User: What chemical problem does this site pose for a binder?

Expert: The target, a DUF2325 domain-containing protein from Bacillota, presents an exposed strand edge beside helices that mix charged and nonpolar side chains. A binder has to satisfy backbone hydrogen bonds and cover greasy patches without burying charges unpaired. Every structure and effect described here is computed, coming from a model's assessment of the interface and not from experiment.

User: The binder is a nanobody, numbered sequentially along its chain.

The target sequence is: MSVVIIGGHERMERIYKDTGKKHGCKVKVFTKMQGNLMKRIGNPDYIVTFTDVVSHKLLDMTMKISRKKNIPNLRCHNSSLQALENALMEVKSNAKVNSLKKNQI

The starting nanobody is: QVQLVESGGGVVQPGRSLRLSCAASGSTSSILSMGWYRQAPGKQRELVASILIELGLTNYADSVKGRFTISRDNSKNTMYLQMNSLKPEDTAVYYCYARPLFTNYDYDYDEYKYWGQGTQVTVSS

In silico complex, binder last:
């Protein structure tokens, strides 16, 4: 399962990646606006956006990408490590439910 | 739409137990997680316990670990909170919540929930 993390503190980027890996996710992290963000984000299964620490430009572009590509974007007001772990567990549960519904034969 | 109805609140003495129930009805096949919040007078609403339905994973506030147990009866779409060794600081209105499945492109993780009306729990001598 692939997840893109948007926002949060720049000093936390490695920790965000490691936490995602601990939960079995392929993770990309963008704490700052970057050129060509549409291509850099790709087509993850989910986006998690920390709205407590994010620039307006990064948030706006992420919302546009999420809408255009129809990628679920969870907006979280808390960018703590515990909040990330809780959000990832909810994303994993959501992915399991969607997989079960698609694979019913 | 999901409707949630709590029951089981009441007045009890310290050290006693209560069991709260939350019955879910409506579009219950799209519920991702359920849980309990509580709010004491003059305080912010706080998470007490949660359960991720398909993963079967539970989470508890530190203040209730070892005393409270969340469970779910899959056949009845009913969630329970067993509250043992109750203390005066557990006095609050307890709200059950349900978080629906998210499939579209934008969700506020903190606001995207259905709520019950609440049930009062009072622990006093």
């Amino acid at each position: 399962m692939s997840v893109v993390i948007i926002g949060g503190h720049e000093r936390m980027e490695r920790i965000y990646k490691d936490t995602g890996k601990k939960h079995g996710c392929k993770v990309k992290v963008f704490t700052k606006m970057q050129g060509n963000l549409m291509k850099r984000i790709g087509n993850p299964d989910y986006i998690v956006t920390f709205t407590d620490v994010v620039s307006h430009k990064l948030l706006d572009m992420t919302m546009k990408i999420s809408r255009k590509k129809n990628i679920p974007n969870l907006r979280c007001h808390n960018s703590s490590l515990q909040a990330l772990e809780n959000a990832l567990m909810e994303v994993k549960s959501n992915a399991k439910v969607n997989s079960l519904k698609k694979n019913q034969i | 739409q999901v409707q949630l109805v709590e029951s089981g609140g009441g007045v009890v003495q310290p050290g006693r137990s209560l069991r709260l129930s939350c019955a879910a009805s409506g579009s219950t096949s799209s519920i991702l997680s359920m849980g309990w919040y509580r709010q004491a007078p003059g305080k912010q609403r706080e998470l007490v316990a949660s359960i991720l339905i398909e993963l079967g994973l539970t989470n508890y506030a530190d203040s209730v670990k070892g005393r409270f147990t969340i469970s779910r009866d899959n056949s009845k779409n009913t969630m329970y909170l067993q509250m043992n060794s109750l203390k005066p600081e557990d006095t609050a209105v307890y709200y059950c919540y349900a978080r629906p499945l998210f499939t579209n492109y934008d969700y506020d993780y903190d606001e995207y929930k259905y709520w019950g009306q609440g049930t009062q729990v009072t622990v006093s001598s």

How do they meet?

Expert: CDR3 residues Y105, Y107 and Y109 pair their backbone with the target strand at N73 and R75. The binder's D106 and D108 form salt bridges with target R75, and its R99 with target E90. CDR1 and CDR2 lie against the target helix around M89 and S93. Each mutant is compared with the reference, the best design so far.

User: What does L52P/L57E do in CDR2?

Expert: It is predicted to bind better and becomes the reference. Both leucines originally touch target M89, and L52 also touches E90. The pose now shifts: P52 rests on target S93, while E57 lies against target K92 and uses its backbone to hydrogen-bond with K92 and S93. Binder S33 trades its hydrogen bond to target E90 for one to N94. The reseated loop may explain the gain, but this mutant cannot separate the two mutations.

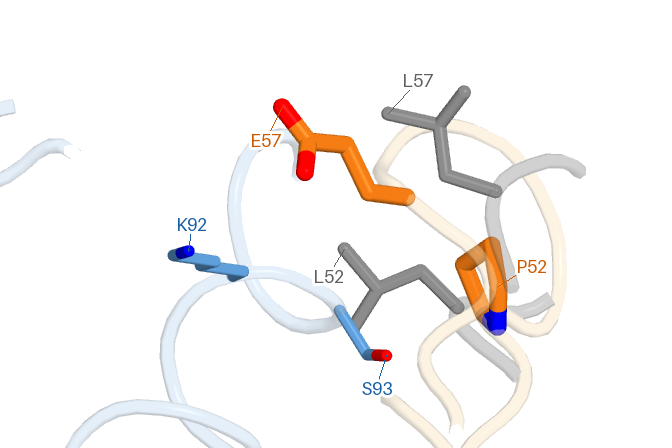
L52P/L57E near target K92 and S93, with the old binder laid onto the new pose, old side chains gray, new ones orange and target residues blue. The close-ups each come from a single predicted structure, whose polar contacts are dashed; only those that persist from model to model count as bonds in the text.

User: What about L32E in CDR1 with G56R in CDR2?

Expert: The pair is disfavored by the calculation. Binder position 32 gives up nonpolar contact with target V97 for a salt bridge with target K101, and R56 finds no lasting partner where glycine only grazed the helix. Binder E57 also loses its backbone bonds to target K92 and S93, which may outweigh the new ion pair.

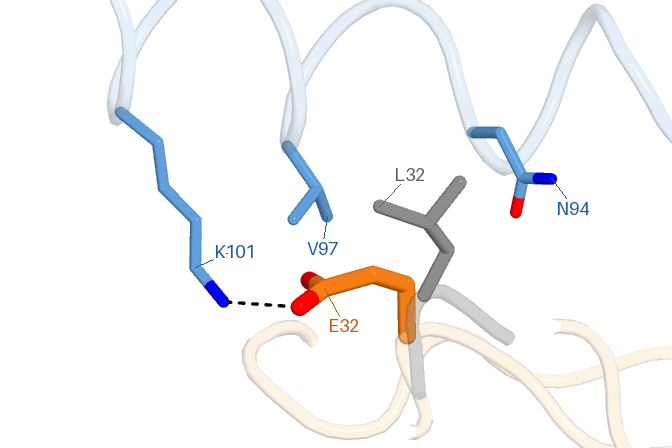
L32E with target N94, V97 and K101.

User: And Y109F, in CDR3?

Expert: This mutant is more likely to bind, by the model, and is carried forward. The ring keeps its contacts with target L74, C76, A87 and E90, and the backbone still pairs with R75. Removing the hydroxyl costs a hydrogen bond to target E90, but the ring now reaches V91. This largely nonpolar patch seems to suit a plain aromatic ring.

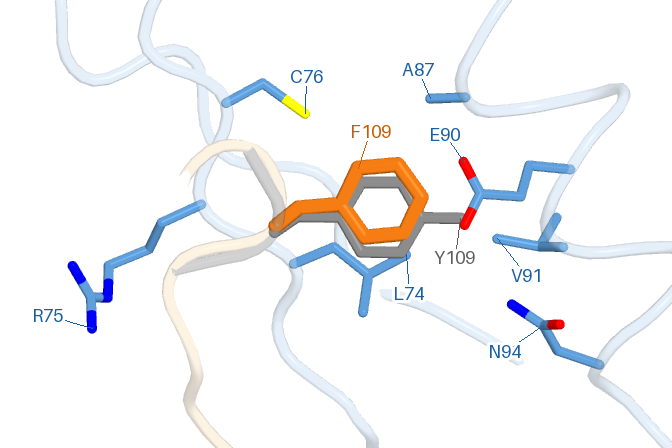
Y109F among target L74, C76, A87, E90 and V91.

User: How does R99K/D108T fare in the same loop?

Expert: It is predicted to bind far worse. In the reference, R99 forms a salt bridge with target E90 and D108 hydrogen-bonds to target H77. The model cannot place the mutant reliably, so there are no new contacts to interpret. Lysine keeps the positive charge, yet either mutation, or both, could be responsible.

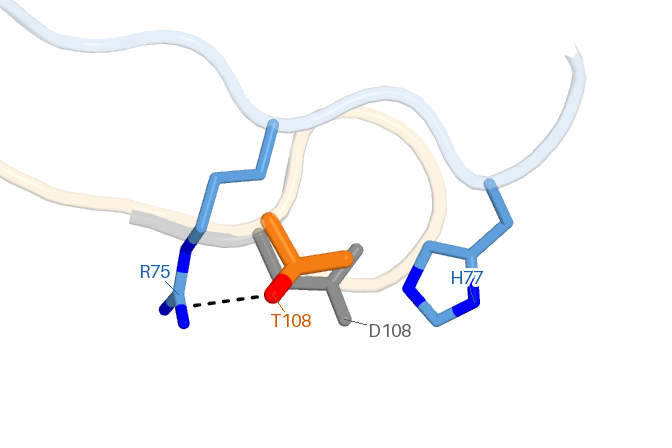
D108T near target R75 and H77.

User: What happens with S33Y in CDR1 and E111Y in CDR3?

Expert: Together they are predicted to destabilize the complex. The small S33 sits against target S93 and hydrogen-bonds to N94; tyrosine instead bonds to target E90 and leans on E90 and N94. Binder position 111 loses its contact with target H77 and gains no stable replacement. Bulky rings may fit these places poorly, though their effects are not separable.

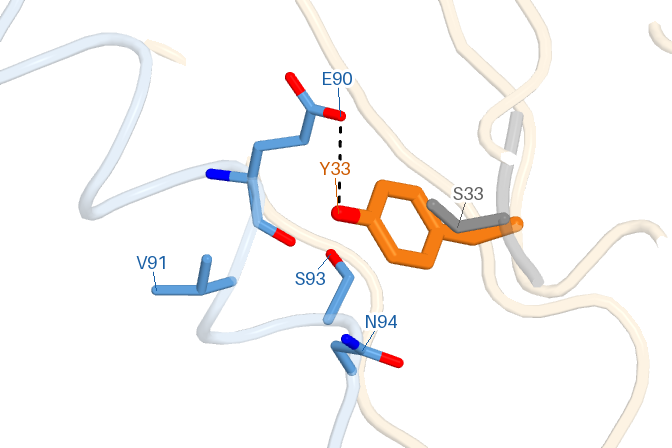
S33Y beside target E90, S93 and N94.

User: And I51F in CDR2 with Y107R in CDR3?

Expert: The mutant is less likely to bind, by the model. Binder position 51 only brushes target S93 either way. R107 preserves the backbone pairing with target N73 and R75 but loses the ring's contact with L74, and binder F109 slips off target V91. Poorer nonpolar cover is a plausible cause, although I51F may also contribute.

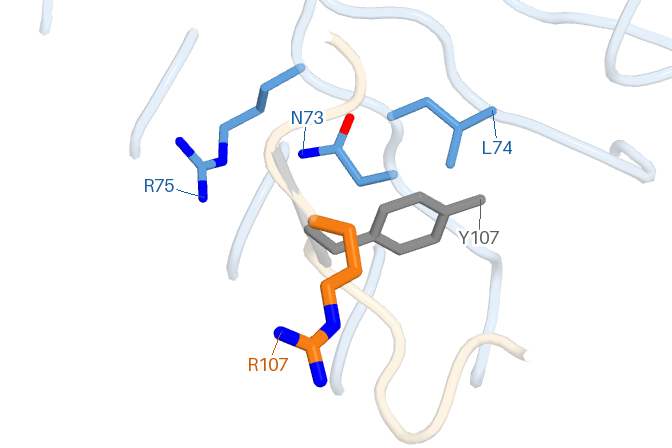
Y107R along target N73, L74 and R75.

User: What does R99E do alone?

Expert: It is strongly disfavored by the calculation, and no trustworthy pose emerges. The mutation replaces the arginine paired with target E90 by another carboxylate, so repulsion between like charges is a reasonable inference.

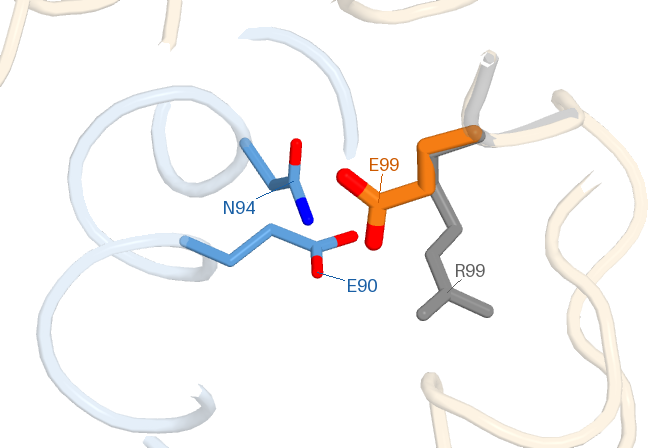
R99E near target E90 and N94, with the mutant laid onto the earlier design's pose.

User: How about E111I?

Expert: It is predicted to be harmless, with no real gain, so the reference stays. Isoleucine touches target H77 just as glutamate does, while neighboring binder D110 loses contact with target C76. The charge at 111 appears dispensable.

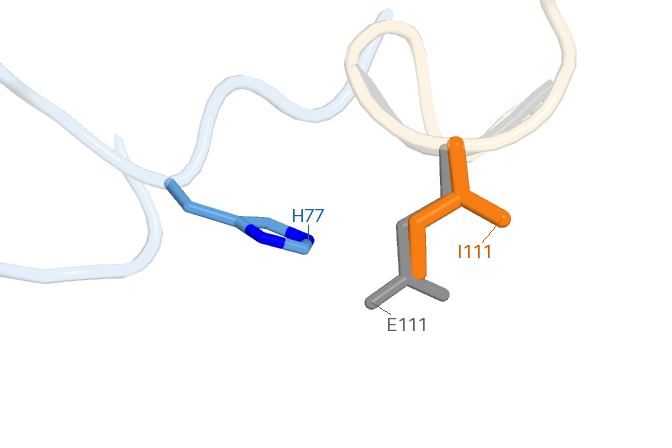
E111I beside target H77.

User: What about Y97V, at the base of the binder's CDR3?

Expert: The mutant is predicted to bind much worse. The tyrosine lies against target E90, and with valine the model finds no dependable arrangement. A short branched side chain may fail to fill that space or to support CDR3, but the contacts alone do not explain so large an effect.

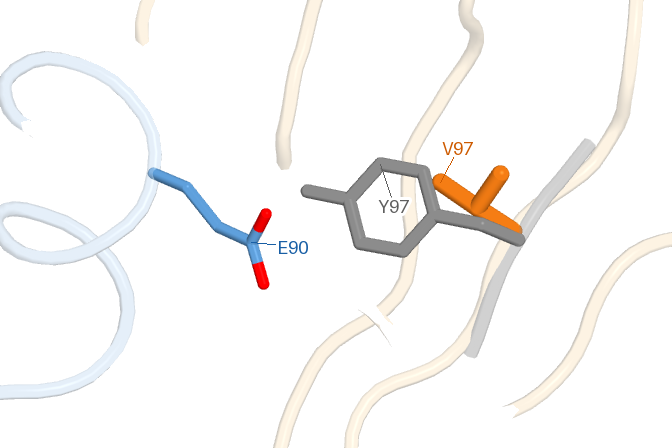
Y97V near target E90, with the mutant laid onto the earlier design's pose.

User: And L55Q in CDR2 with Y105F in CDR3?

Expert: The calculation is indifferent to the pair, and neither is kept. Q55 retains leucine's contact with target K96 and adds a hydrogen bond to it. F105 loses contact with target P72 but still touches N70 and I71, and keeps its backbone bonds to S66 and N73. Those bonds need no hydroxyl, which may explain the tolerance.

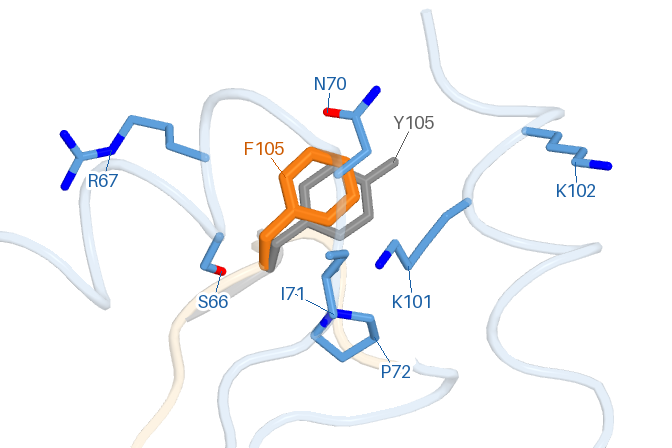
Y105F near target S66, R67, N70, I71 and P72.

User: What does L55F do?

Expert: Predicted binding is about the same. The ring stays on target K96 and extends to L100, without earning a place in the reference. Binder position 55 seems permissive, accepting quite different side chains.

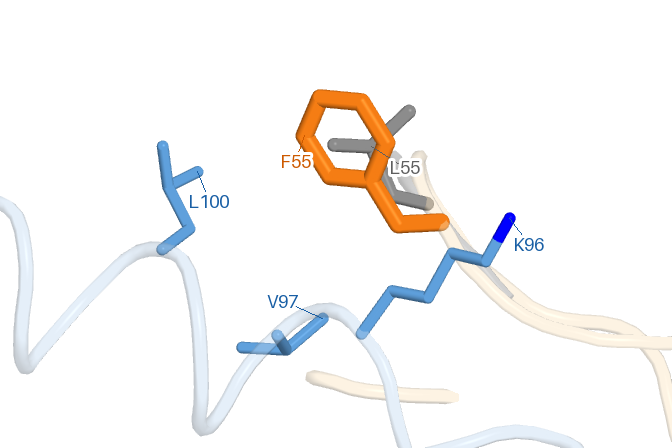
L55F with target K96, V97 and L100.

User: And L32I, in CDR1?

Expert: It is predicted to be neutral and is not retained. Isoleucine covers target N94 and V97 as leucine does, so the exact branching apparently matters little.

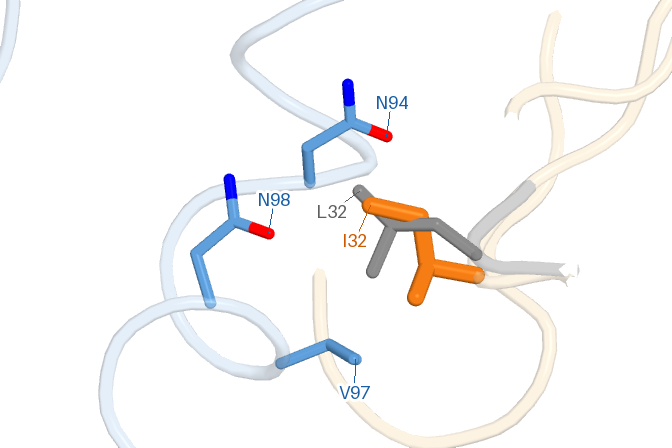
L32I with target N94, V97 and N98.

User: How does R99V fare?

Expert: It is predicted to stabilize the complex and becomes the reference. The salt bridge with target E90 disappears, and valine nestles against E90 and N94. Elsewhere, binder E57 gains a salt bridge with target K92 and binder N59 reaches target M89, although F109 leaves target V91. Position 99 therefore needs no positive charge. A compact neutral residue may let the surfaces settle together while avoiding the repulsion inferred for glutamate.

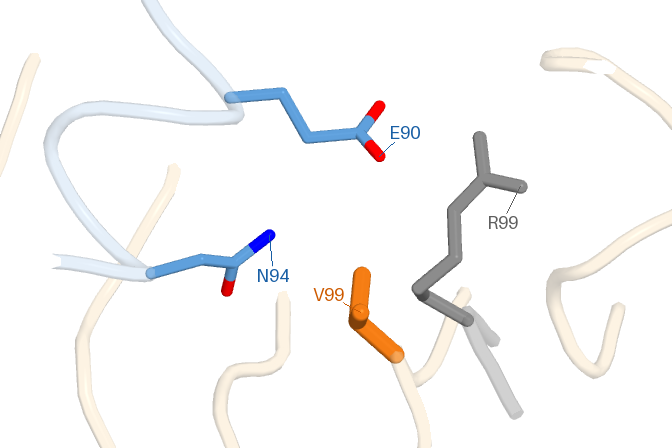
R99V against target E90 and N94.

User: What about D106W/D108N in CDR3?

Expert: The pair is predicted to be harmful. Tryptophan keeps contact with target M63 and R75 and spreads onto L59 and N73, but cannot reproduce aspartate's salt bridge with R75. N108 loses the hydrogen bond to target H77 and only skims R75, and binder Y112 lets go of target L74 and E90. The broader packing apparently does not repay these losses.

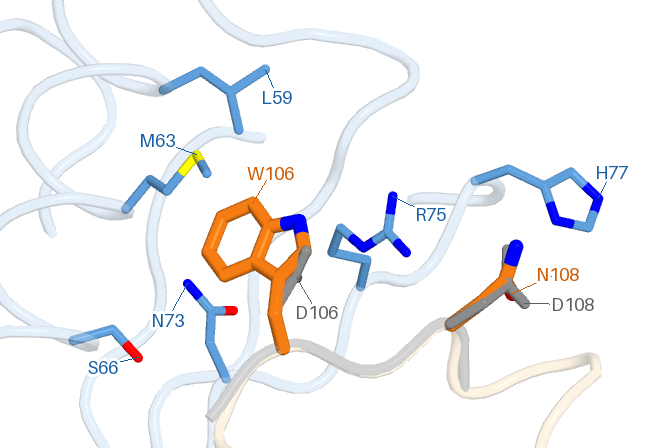
D106W/D108N near target L59, M63, N73, R75 and H77.

User: What happens if P52L restores the starting leucine?

Expert: The mutant is far less likely to bind, by the model. Proline rests on target S93, whereas leucine makes no lasting contact. The pose shifts, taking binder S33 off target S93 and N94 and framework Y37 off target N86. Since binder E57 is still present, proline itself matters in this background, perhaps because its compact, rigid ring lets CDR2 sit close to the helix.

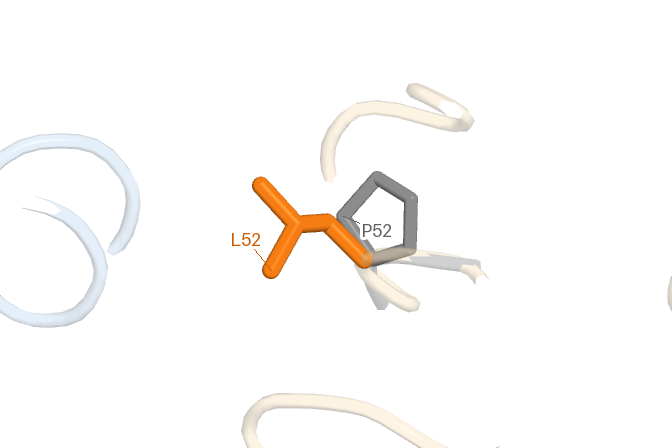
P52L with the old binder laid onto the new pose, and no target residue near enough to be drawn.

User: And D106P?

Expert: It is predicted to bind worse. Proline touches target N73 and R75 but loses the R75 salt bridge and the M63 contact, and binder Y105 loses its backbone bond to target S66. Proline may distort the loop, but tryptophan also removes the salt bridge, so the missing carboxylate is an explanation that fits both.

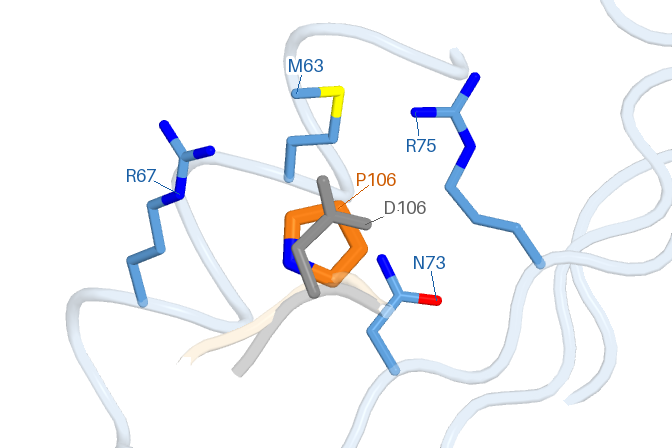
D106P near target M63, R67, N73 and R75.

User: Which design comes out best overall?

Expert: The one carrying L52P/L57E/R99V/Y109F, which is predicted to bind far better than the start, with a confidently modelled interface.

Its sequence is: QVQLVESGGGVVQPGRSLRLSCAASGSTSSILSMGWYRQAPGKQRELVASIPIELGETNYADSVKGRFTISRDNSKNTMYLQMNSLKPEDTAVYYCYAVPLFTNYDYDFDEYKYWGQGTQVTVSS

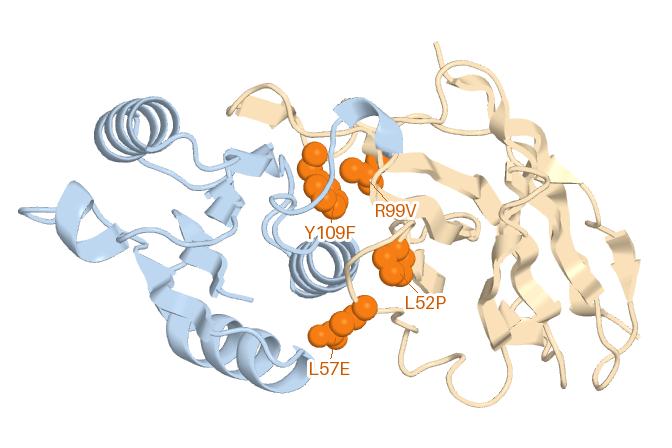
The whole final complex, with the target pale blue, the binder pale orange and side chains that differ from the start as orange spheres.

User: What does this target want from a binder?

Expert: The predictions favor a CDR3 whose backbone at 105, 107 and 109 pairs with the target's N73 to R75 strand. They favor aspartate at 106 for target R75 and phenylalanine at 109 for the patch around target L74, C76 and A87. Tyrosine at 107 and aspartate at 108, facing target L74 and H77, look worth keeping, though each is changed only alongside another mutation.

Along the target helix, the model prefers binder Y97 and a compact, neutral V99 against E90, with P52 on S93 and E57 beside K92. The framework contributes too, with binder Y37 and L47 meeting target N86 and E90. Binder positions 32 and 111 accept isoleucine, and 55 is the most forgiving.

The calculations argue against a negative charge at binder position 99, valine at 97, leucine at 52 in this pose, and giving up the carboxylate at 106. They also caution against adding a salt bridge or a larger ring at the expense of contacts that already fit.